# Side-chain changes in a minibinder directed at a rubrerythrin domain

Target, a rubrerythrin diiron-binding domain-containing protein from Thermotogae: MVGLKELMGIALKIEGAGFAYYQKLMERASGKMKELFADLAEQERAHAETFRTMLDDEEKDQSKSGWIEEESAGYLSSYAEISIFPKLQSDEIPASFEDAVKLAMDVEKESIIFYSEIKEYLPKQRDIAQIISEEKDHLRRLVRIYGEK

Starting design, a 92-residue minibinder: SAAAALAEFLAGGDEGAEGLLEELEGLIGPEDARRLVILIFLLFEDDDEEHEEENELIIEEHIADDMGKGASKKSVKKALRILLRIRRKAQQ

Folding the sequences together gives this model.
Amino acid sequence: MVGLKELMGIALKIEGAGFAYYQKLMERASGKMKELFADLAEQERAHAETFRTMLDDEEKDQSKSGWIEEESAGYLSSYAEISIFPKLQSDEIPASFEDAVKLAMDVEKESIIFYSEIKEYLPKQRDIAQIISEEKDHLRRLVRIYGEK
Amino acid sequence: SAAAALAEFLAGGDEGAEGLLEELEGLIGPEDARRLVILIFLLFEDDDEEHEEENELIIEEHIADDMGKGASKKSVKKALRILLRIRRKAQQ
Repeated sequence: MVGLKELMGIALKIEGAGFAYYQKLMERASGKMKELFADLAEQERAHAETFRTMLDDEEKDQSKSGWIEEESAGYLSSYAEISIFPKLQSDEIPASFEDAVKLAMDVEKESIIFYSEIKEYLPKQRDIAQIISEEKDHLRRLVRIYGEK
Repeated sequence: SAAAALAEFLAGGDEGAEGLLEELEGLIGPEDARRLVILIFLLFEDDDEEHEEENELIIEEHIADDMGKGASKKSVKKALRILLRIRRKAQQ
């Protein structure tokens, strides 16, 4: 059984790590590339705030946490732990720009899938849909710079 | 959910849909095929044509990565065409 607070917490950790990752890319970049990563970092920070607010509201509301019972819910939690966190938990950014952007793209893909799967269980579904839309934009902006030589 | 959309696609009973998925699985493996189908459904969701080029580049890059070093451009393009056909059938 997976609690809604657990899913919100997982999402918060993903966005926080993403914010830190894009800040590191921004620090290594210049010109328009620096502006791009600064924008992405700011959006990840805003996403983290959205999930933090959801978590705070859930804890403040004295009703019981919602529960997701099902093998699907367990799969979603394990998916984040196996597929997303290992990529973000490395303290090292890939040395090559191409590899660094590639890792960012991989994380964005996995975040899009994960948020799309959990949205139906969480409050503020319109805000989550907006986050998913912004993550798709991140992936599209990244693929353009990955393909340019 | 994207997993539910994939299940509905397969349950729709279109022999063409199952054949396309099997062909894709033969090129990149069953686990990667399912993930790519989910990804293409999500990327093209509610999108008319504005982001088509970027979406195809994303999928193409993913396919090339899944196939690994030495993947031919022809093989990558073949898998991309199968995925786009799966998407079109899912929209019917």

The site lay on the target's helices, where hydrophobic Met105, Ile112, Ile113, Leu139 and Val143 sat among charged residues such as Lys109, Glu117, Lys136 and Arg140. The binder met it mainly with helices 3 and 4, while its N-terminus reached the target's Glu117.

All structures and binding outcomes here came from computational prediction, and none was measured experimentally. Each variant was built on and compared with the incumbent, the best design up to that point. Changes always refer to the binder.

## Leu43→Tyr/Ile58→Val

Leu43→Tyr/Ile58→Val was predicted to impair binding severely. In helix 3, Leu43 had made a backbone hydrogen bond with the target's Arg140; tyrosine instead bonded to the target's Lys136 backbone and packed against Ile112, Lys136, Leu139 and Arg140. In helix 4, valine kept isoleucine's target partners, Leu139, Arg140 and Val143. The binder's Ser1 lost its hydrogen bond and Glu45 its salt bridge, suggesting that the bulky ring gained contacts at the expense of the overall fit.

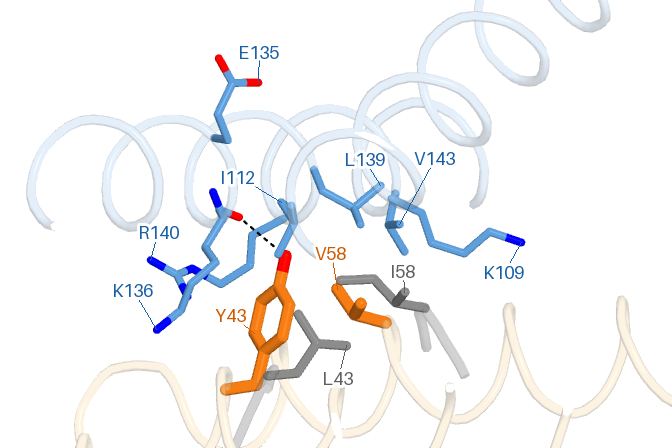
Leu43→Tyr/Ile58→Val near the target's Lys136, Leu139 and Arg140, with old side chains gray, new ones orange and target residues blue. Only one of the repeated predictions is pictured each time, with dashes for its possible hydrogen bonds; the text follows the consensus of the predictions, so the two can differ.

## Ile38→Trp/Leu39→Asp/His51→Tyr/Ile58→Val

With Ile38→Trp/Leu39→Asp/His51→Tyr/Ile58→Val, a large impairment of binding was predicted. On the target, position 38 moved from Ile113 to Glu117, and position 39 from Lys109 to Ile113. Tyr51 still lay against the target's Arg140, but Val58 no longer did, and hydrogen bonds at the binder's Ser1, Ala3 and Arg35 disappeared. Pressing a carboxylate against isoleucine was one plausible cost.

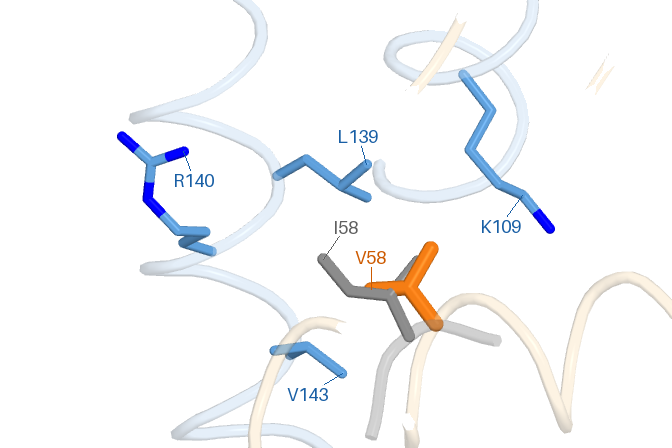
Ile58→Val beside the target's Leu139, Arg140 and Val143.

## Leu39→Arg/Ile58→Ser/Glu61→Gln/Asp65→Leu

Leu39→Arg/Ile58→Ser/Glu61→Gln/Asp65→Leu was predicted to impair binding greatly, and no reliable placement on the target emerged. Judging from the old contacts, serine removed hydrophobic bulk from the target's Leu139 and Val143, while arginine brought positive charge toward its Lys109. The binder also gave up two acids that had paired with the target's Lys102.

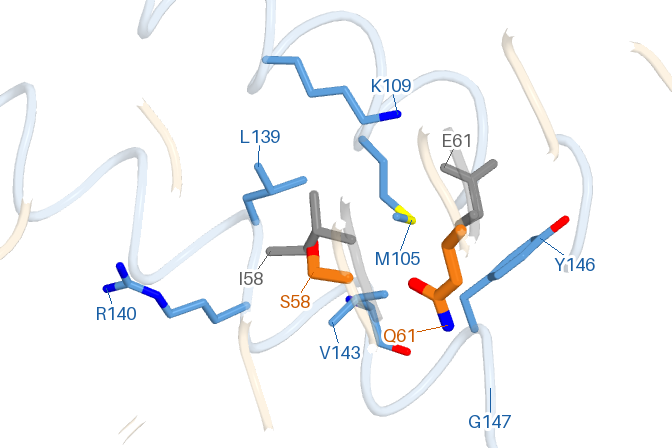
Glu61→Gln and Ile58→Ser, overlaid on the incumbent's pose, near the target's Met105, Lys109, Leu139 and Val143.

## Leu42→Lys/Glu45→Ser/Glu54→Arg/Leu57→Ala

The prediction for Leu42→Lys/Glu45→Ser/Glu54→Arg/Leu57→Ala was strongly impaired binding, with an uncertain pose. Leu42 had covered the target's Ile112 and Ile113, a poor setting for a charged amine. Serine could not reproduce Glu45's salt bridge to the target's Lys136, and Arg54 would probably have faced the like charges of the target's Arg140 and Arg144. Ala57 offered less bulk toward the target's Val143.

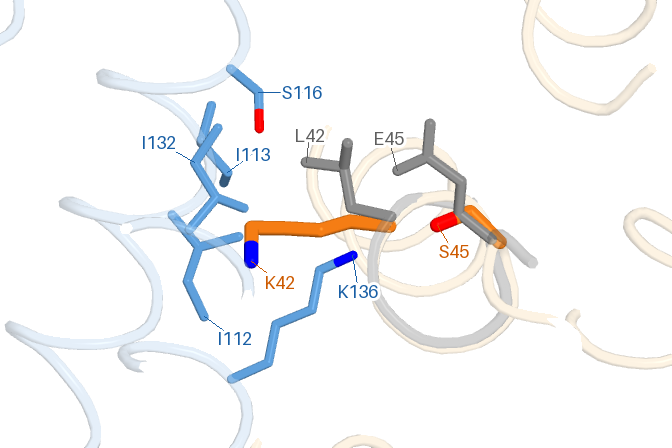
Leu42→Lys and Glu45→Ser, overlaid on the incumbent's pose, near the target's Ile112, Ile113 and Lys136.

## Arg35→Met/Leu43→Tyr/Glu45→Ser/Leu57→Phe

Arg35→Met/Leu43→Tyr/Glu45→Ser/Leu57→Phe was predicted to impair binding heavily and left the binder's position unresolved. Methionine lacked the donor with which Arg35 had hydrogen-bonded to the target's Tyr79, and Ser45 again lacked the charge to pair with the target's Lys136. The rings at 43 and 57 may also have crowded the interface.

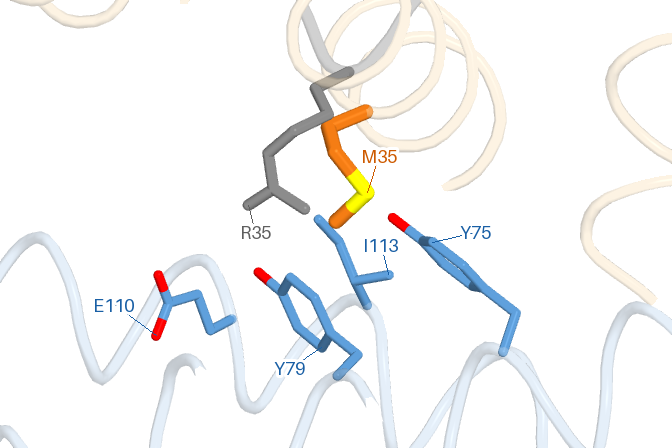
Arg35→Met near the target's Tyr75, Tyr79 and Glu110.

## Arg35→Lys/Leu43→Pro/Asn55→Phe/Leu57→Pro

For Arg35→Lys/Leu43→Pro/Asn55→Phe/Leu57→Pro, binding was predicted to be greatly impaired, and no dependable complex was obtained. Proline lacks a backbone amide hydrogen, so placing one within each main contact helix may have distorted both. Phenylalanine could not replace Asn55's hydrogen bond to the target's Arg140. The charge-preserving change at 35 could not be judged in this company.

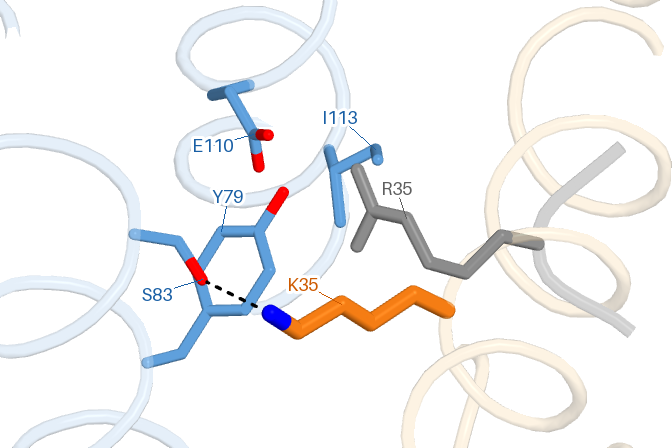
Arg35→Lys near the target's Tyr79, Ser83 and Glu110.

## Leu42→Phe/Asn55→Arg

Leu42→Phe/Asn55→Arg brought a large predicted impairment of binding. Phe42 retained contact with the target's Ile113, Ser116 and Lys136 but lost Ile112. Arg55 found no lasting partner where asparagine had bonded to the target's Arg140, perhaps because the two arginines repelled each other. Hydrogen bonds at the binder's Ser1, Ala3 and Leu43 were lost too.

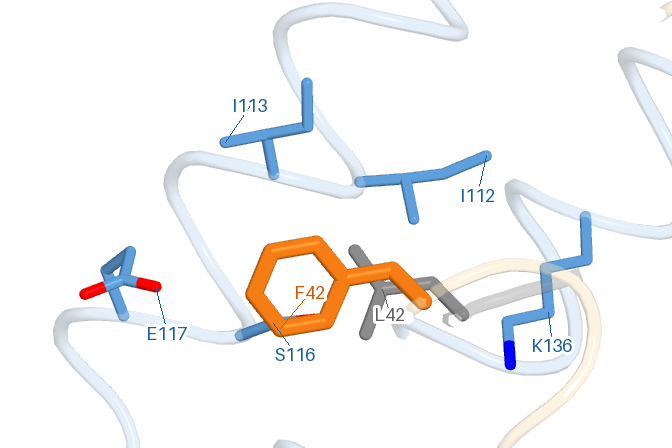
Leu42→Phe beside the target's Ile112, Ile113 and Ser116.

## Leu42→Tyr/Ile58→Glu

Leu42→Tyr/Ile58→Glu was predicted to impair binding sharply, with no trustworthy pose. Both original side chains had rested on hydrophobic parts of the target, Leu42 on Ile112 and Ile113, and Ile58 on Leu139 and Val143. Burying a hydroxyl or a carboxylate there would probably have cost favorable interactions with water, even with the target's Arg140 nearby.

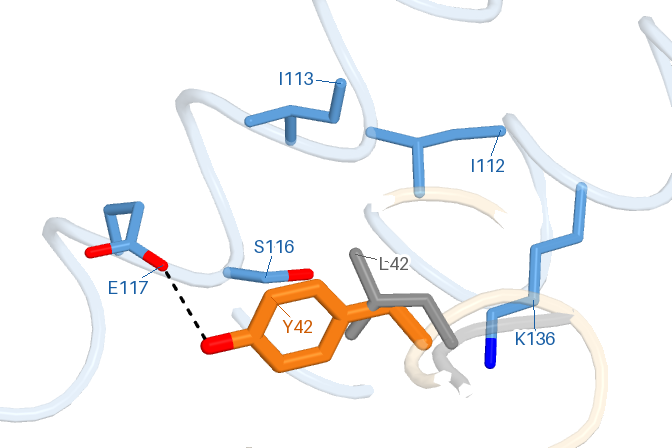
Leu42→Tyr beside the target's Ile112, Ile113 and Ser116.

## Arg35→Lys/His62→Phe

Arg35→Lys/His62→Phe was predicted to improve binding and became the incumbent. In helix 3, Lys35 left arginine's target partner, Tyr79, for a hydrogen bond to Ser83, a salt bridge to Glu110 and packing against Ile113. In helix 4, Phe62 gave up histidine's hydrogen bond to the target's Lys109 but spread across its Met105, Asp106, Lys109 and Leu139. The binder's Glu61 lost its salt bridge to that same lysine. Better charge pairing and wider nonpolar coverage were both plausible reasons for the gain, and neither change was tested alone.

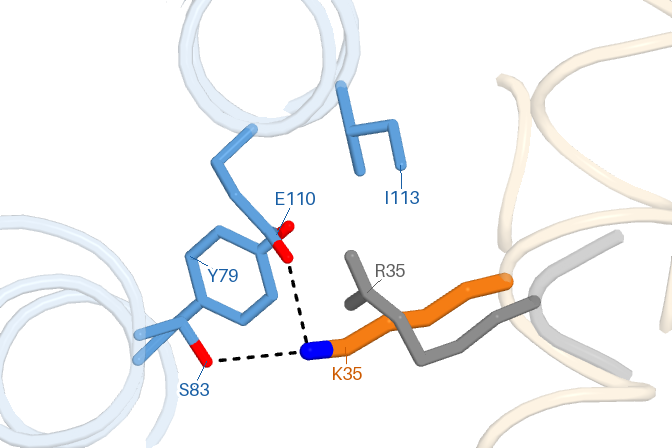
Arg35→Lys among the target's Tyr79, Ser83, Glu110 and Ile113.

## Glu49→Pro/Glu54→Asp/Leu57→Ala/Glu61→Tyr

Improved binding was predicted for Glu49→Pro/Glu54→Asp/Leu57→Ala/Glu61→Tyr, and all four helix 4 changes were carried forward. Asp54 kept glutamate's packing against the target's Arg140 and Arg144 and added a salt bridge to the latter. Ala57 settled against the target's Val143, which leucine had only grazed in the incumbent. Tyr61 extended glutamate's contact with the target's Tyr146 to Lys102 and Met105, and the binder's His51 gained a hydrogen bond to the target's Arg140.

Position 49 made no persistent contact before or after, and lay near the start of the helix, where proline is usually tolerated. Together the changes may have seated the helix more snugly, although their shares could not be separated.

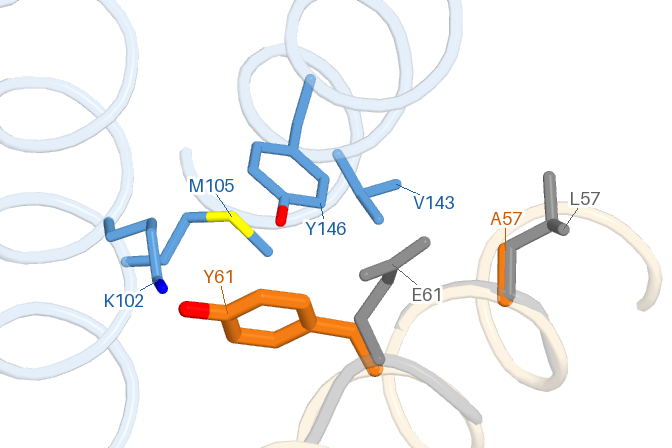
Glu61→Tyr and Leu57→Ala beside the target's Lys102, Met105, Val143 and Tyr146.

## Ser1→Asn/Leu42→Ile/Asp54→Ile/Phe62→Trp

Ser1→Asn/Leu42→Ile/Asp54→Ile/Phe62→Trp was predicted to impair binding severely. Asn1 lost serine's hold on the target's Glu117, while Ile42 kept leucine's contacts. Ile54 reached the target's Val143 but forfeited the salt bridge to Arg144. Trp62 touched only the target's Lys109, suggesting that it was too large for the space phenylalanine had filled. The binder's Leu43 also lost its backbone hydrogen bond, and Ala57 its packing.

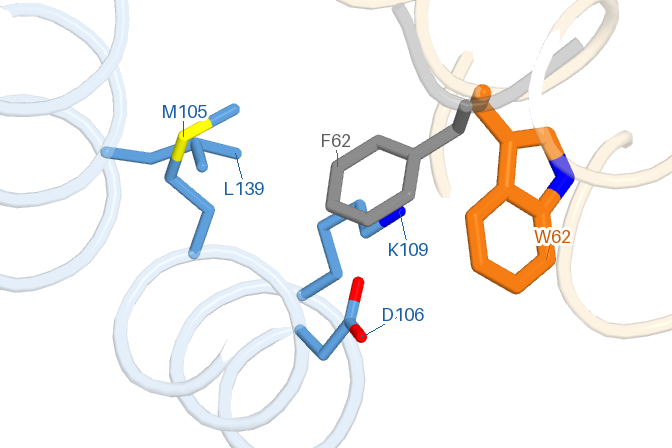
Phe62→Trp near the target's Met105, Asp106, Lys109 and Leu139.

## Ala11→Thr/Asp65→Lys

Ala11→Thr/Asp65→Lys left predicted binding about the same, and the incumbent was retained. Position 11, in helix 1, had no regular target contact with either side chain. Lys65 removed a like-charge pairing with the target's Asp106 but scarcely reached that residue, with no evident benefit.

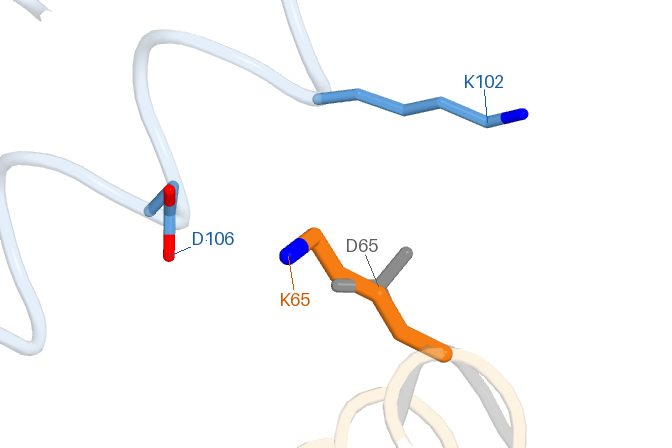
Asp65→Lys near the target's Lys102 and Asp106.

## Ala3→Val/Leu10→Arg/Ala17→Gly/Lys77→Asp

Little difference in binding was predicted for Ala3→Val/Leu10→Arg/Ala17→Gly/Lys77→Asp, which was not adopted. Val3 exchanged a backbone hydrogen bond to the target's Glu117 for packing against it. The other positions, in helices 1, 2 and 5, did not consistently touch the target, which probably explained their tolerance.

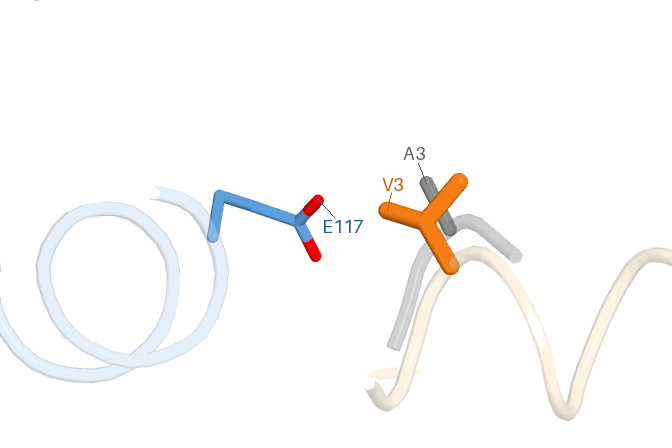
Ala3→Val beside the target's Glu117.

## Ala11→Thr/Ala17→Gly

With Ala11→Thr/Ala17→Gly, predicted binding was essentially unchanged, so the incumbent stood. Both positions remained clear of the interface, consistent with the earlier neutral variants that carried these changes.

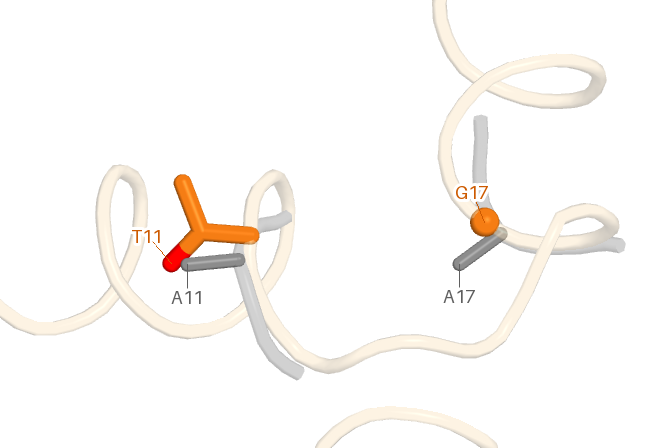
Ala11→Thr and Ala17→Gly, with no target residue close enough to draw.

## Leu43→Gly/Ile58→Phe

Leu43→Gly/Ile58→Phe was predicted to impair binding greatly, and the binder could not be placed reliably. Glycine removed the side chain that had rested on the target's Lys136 and may have loosened helix 3. Phenylalanine preserved hydrophobicity at 58, but its ring may not have fitted among the target's Leu139, Arg140 and Val143.

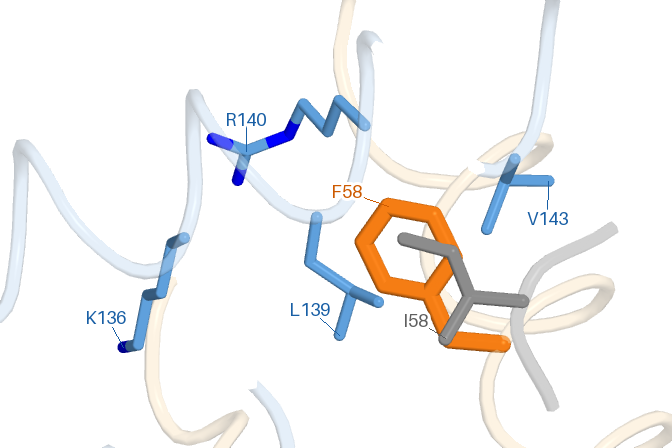
Ile58→Phe near the target's Leu139, Arg140 and Val143.

## Ala3→Leu/Arg34→Leu/Asp54→Asn/Ile58→Phe

Strongly impaired binding was predicted for Ala3→Leu/Arg34→Leu/Asp54→Asn/Ile58→Phe, again without a credible pose. Leu34 could not keep arginine's hydrogen bond to the target's Tyr75, Asn54 lacked the charge for the target's Arg144, and Leu3 added bulk near its Glu117. The recurrence of Phe58 strengthened the suspicion of a poor fit there without proving it.

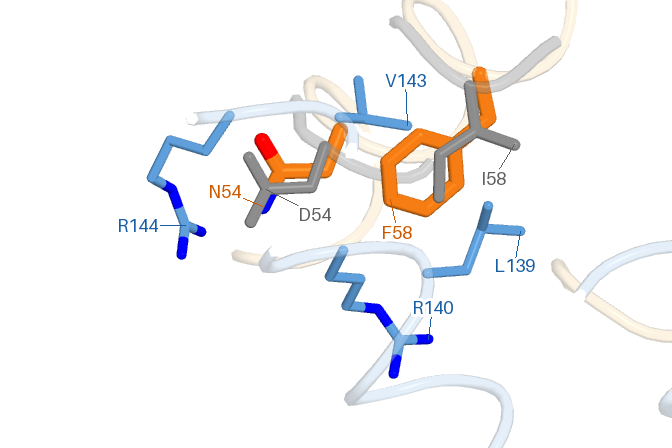
Ile58→Phe and Asp54→Asn near the target's Leu139, Arg140, Val143 and Arg144.

## Asp48→Asn/Asp65→Lys

Asp48→Asn/Asp65→Lys had no appreciable effect on predicted binding and was not kept. Loop position 48 stayed out of steady contact. This time Lys65 formed a salt bridge with the target's Asp106, yet replacing like charges with opposite ones brought no gain. The contacts did not explain why.

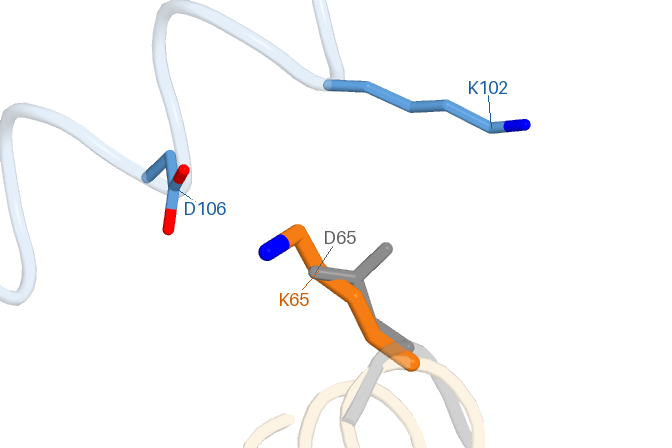
Asp65→Lys beside the target's Asp106 and Lys102.

## The resulting design and the target's preferences

The best design carried Arg35→Lys/Glu49→Pro/Glu54→Asp/Leu57→Ala/Glu61→Tyr/His62→Phe. It was predicted to improve binding over the starting design, and its interface was modelled with confidence.

Final sequence: SAAAALAEFLAGGDEGAEGLLEELEGLIGPEDARKLVILIFLLFEDDDPEHEEDNEAIIEYFIADDMGKGASKKSVKKALRILLRIRRKAQQ

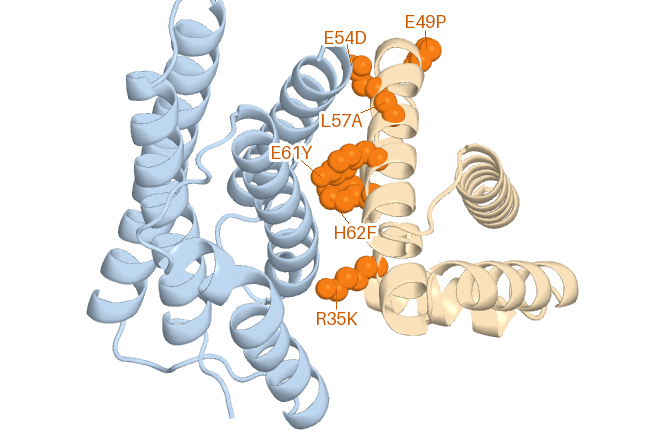
The whole final complex, with the target pale blue, the binder pale orange and side chains that differ from the start as orange spheres.

The predictions favored a central set of medium-sized aliphatic binder residues: Ile38, Leu39, Leu42 and Leu43 against the target's Lys109, Ile112, Ile113 and Lys136, and Ile58 against its Leu139, Arg140 and Val143. Further along helix 4, they favored a small Ala57 with aromatic Tyr61 and Phe62 over the target's Met105. Around these, the preferred design paired binder Lys35 with target Glu110, Glu45 with Lys136 and Asp54 with Arg144. The binder's His51 and Asn55 hydrogen-bonded to the target's Arg140, and its N-terminus to Glu117.

Every variant that altered binder position 42, 43 or 58 was predicted to impair binding greatly, even with conservative replacements. Because these always came with other changes, the evidence applied to combinations rather than single residues. Within that limit, the predictions argued against charge or altered shape in the hydrophobic center, proline within the contact stretches of the helices, arginine facing the target's Arg140 and Arg144, and a ring as large as tryptophan at binder position 62.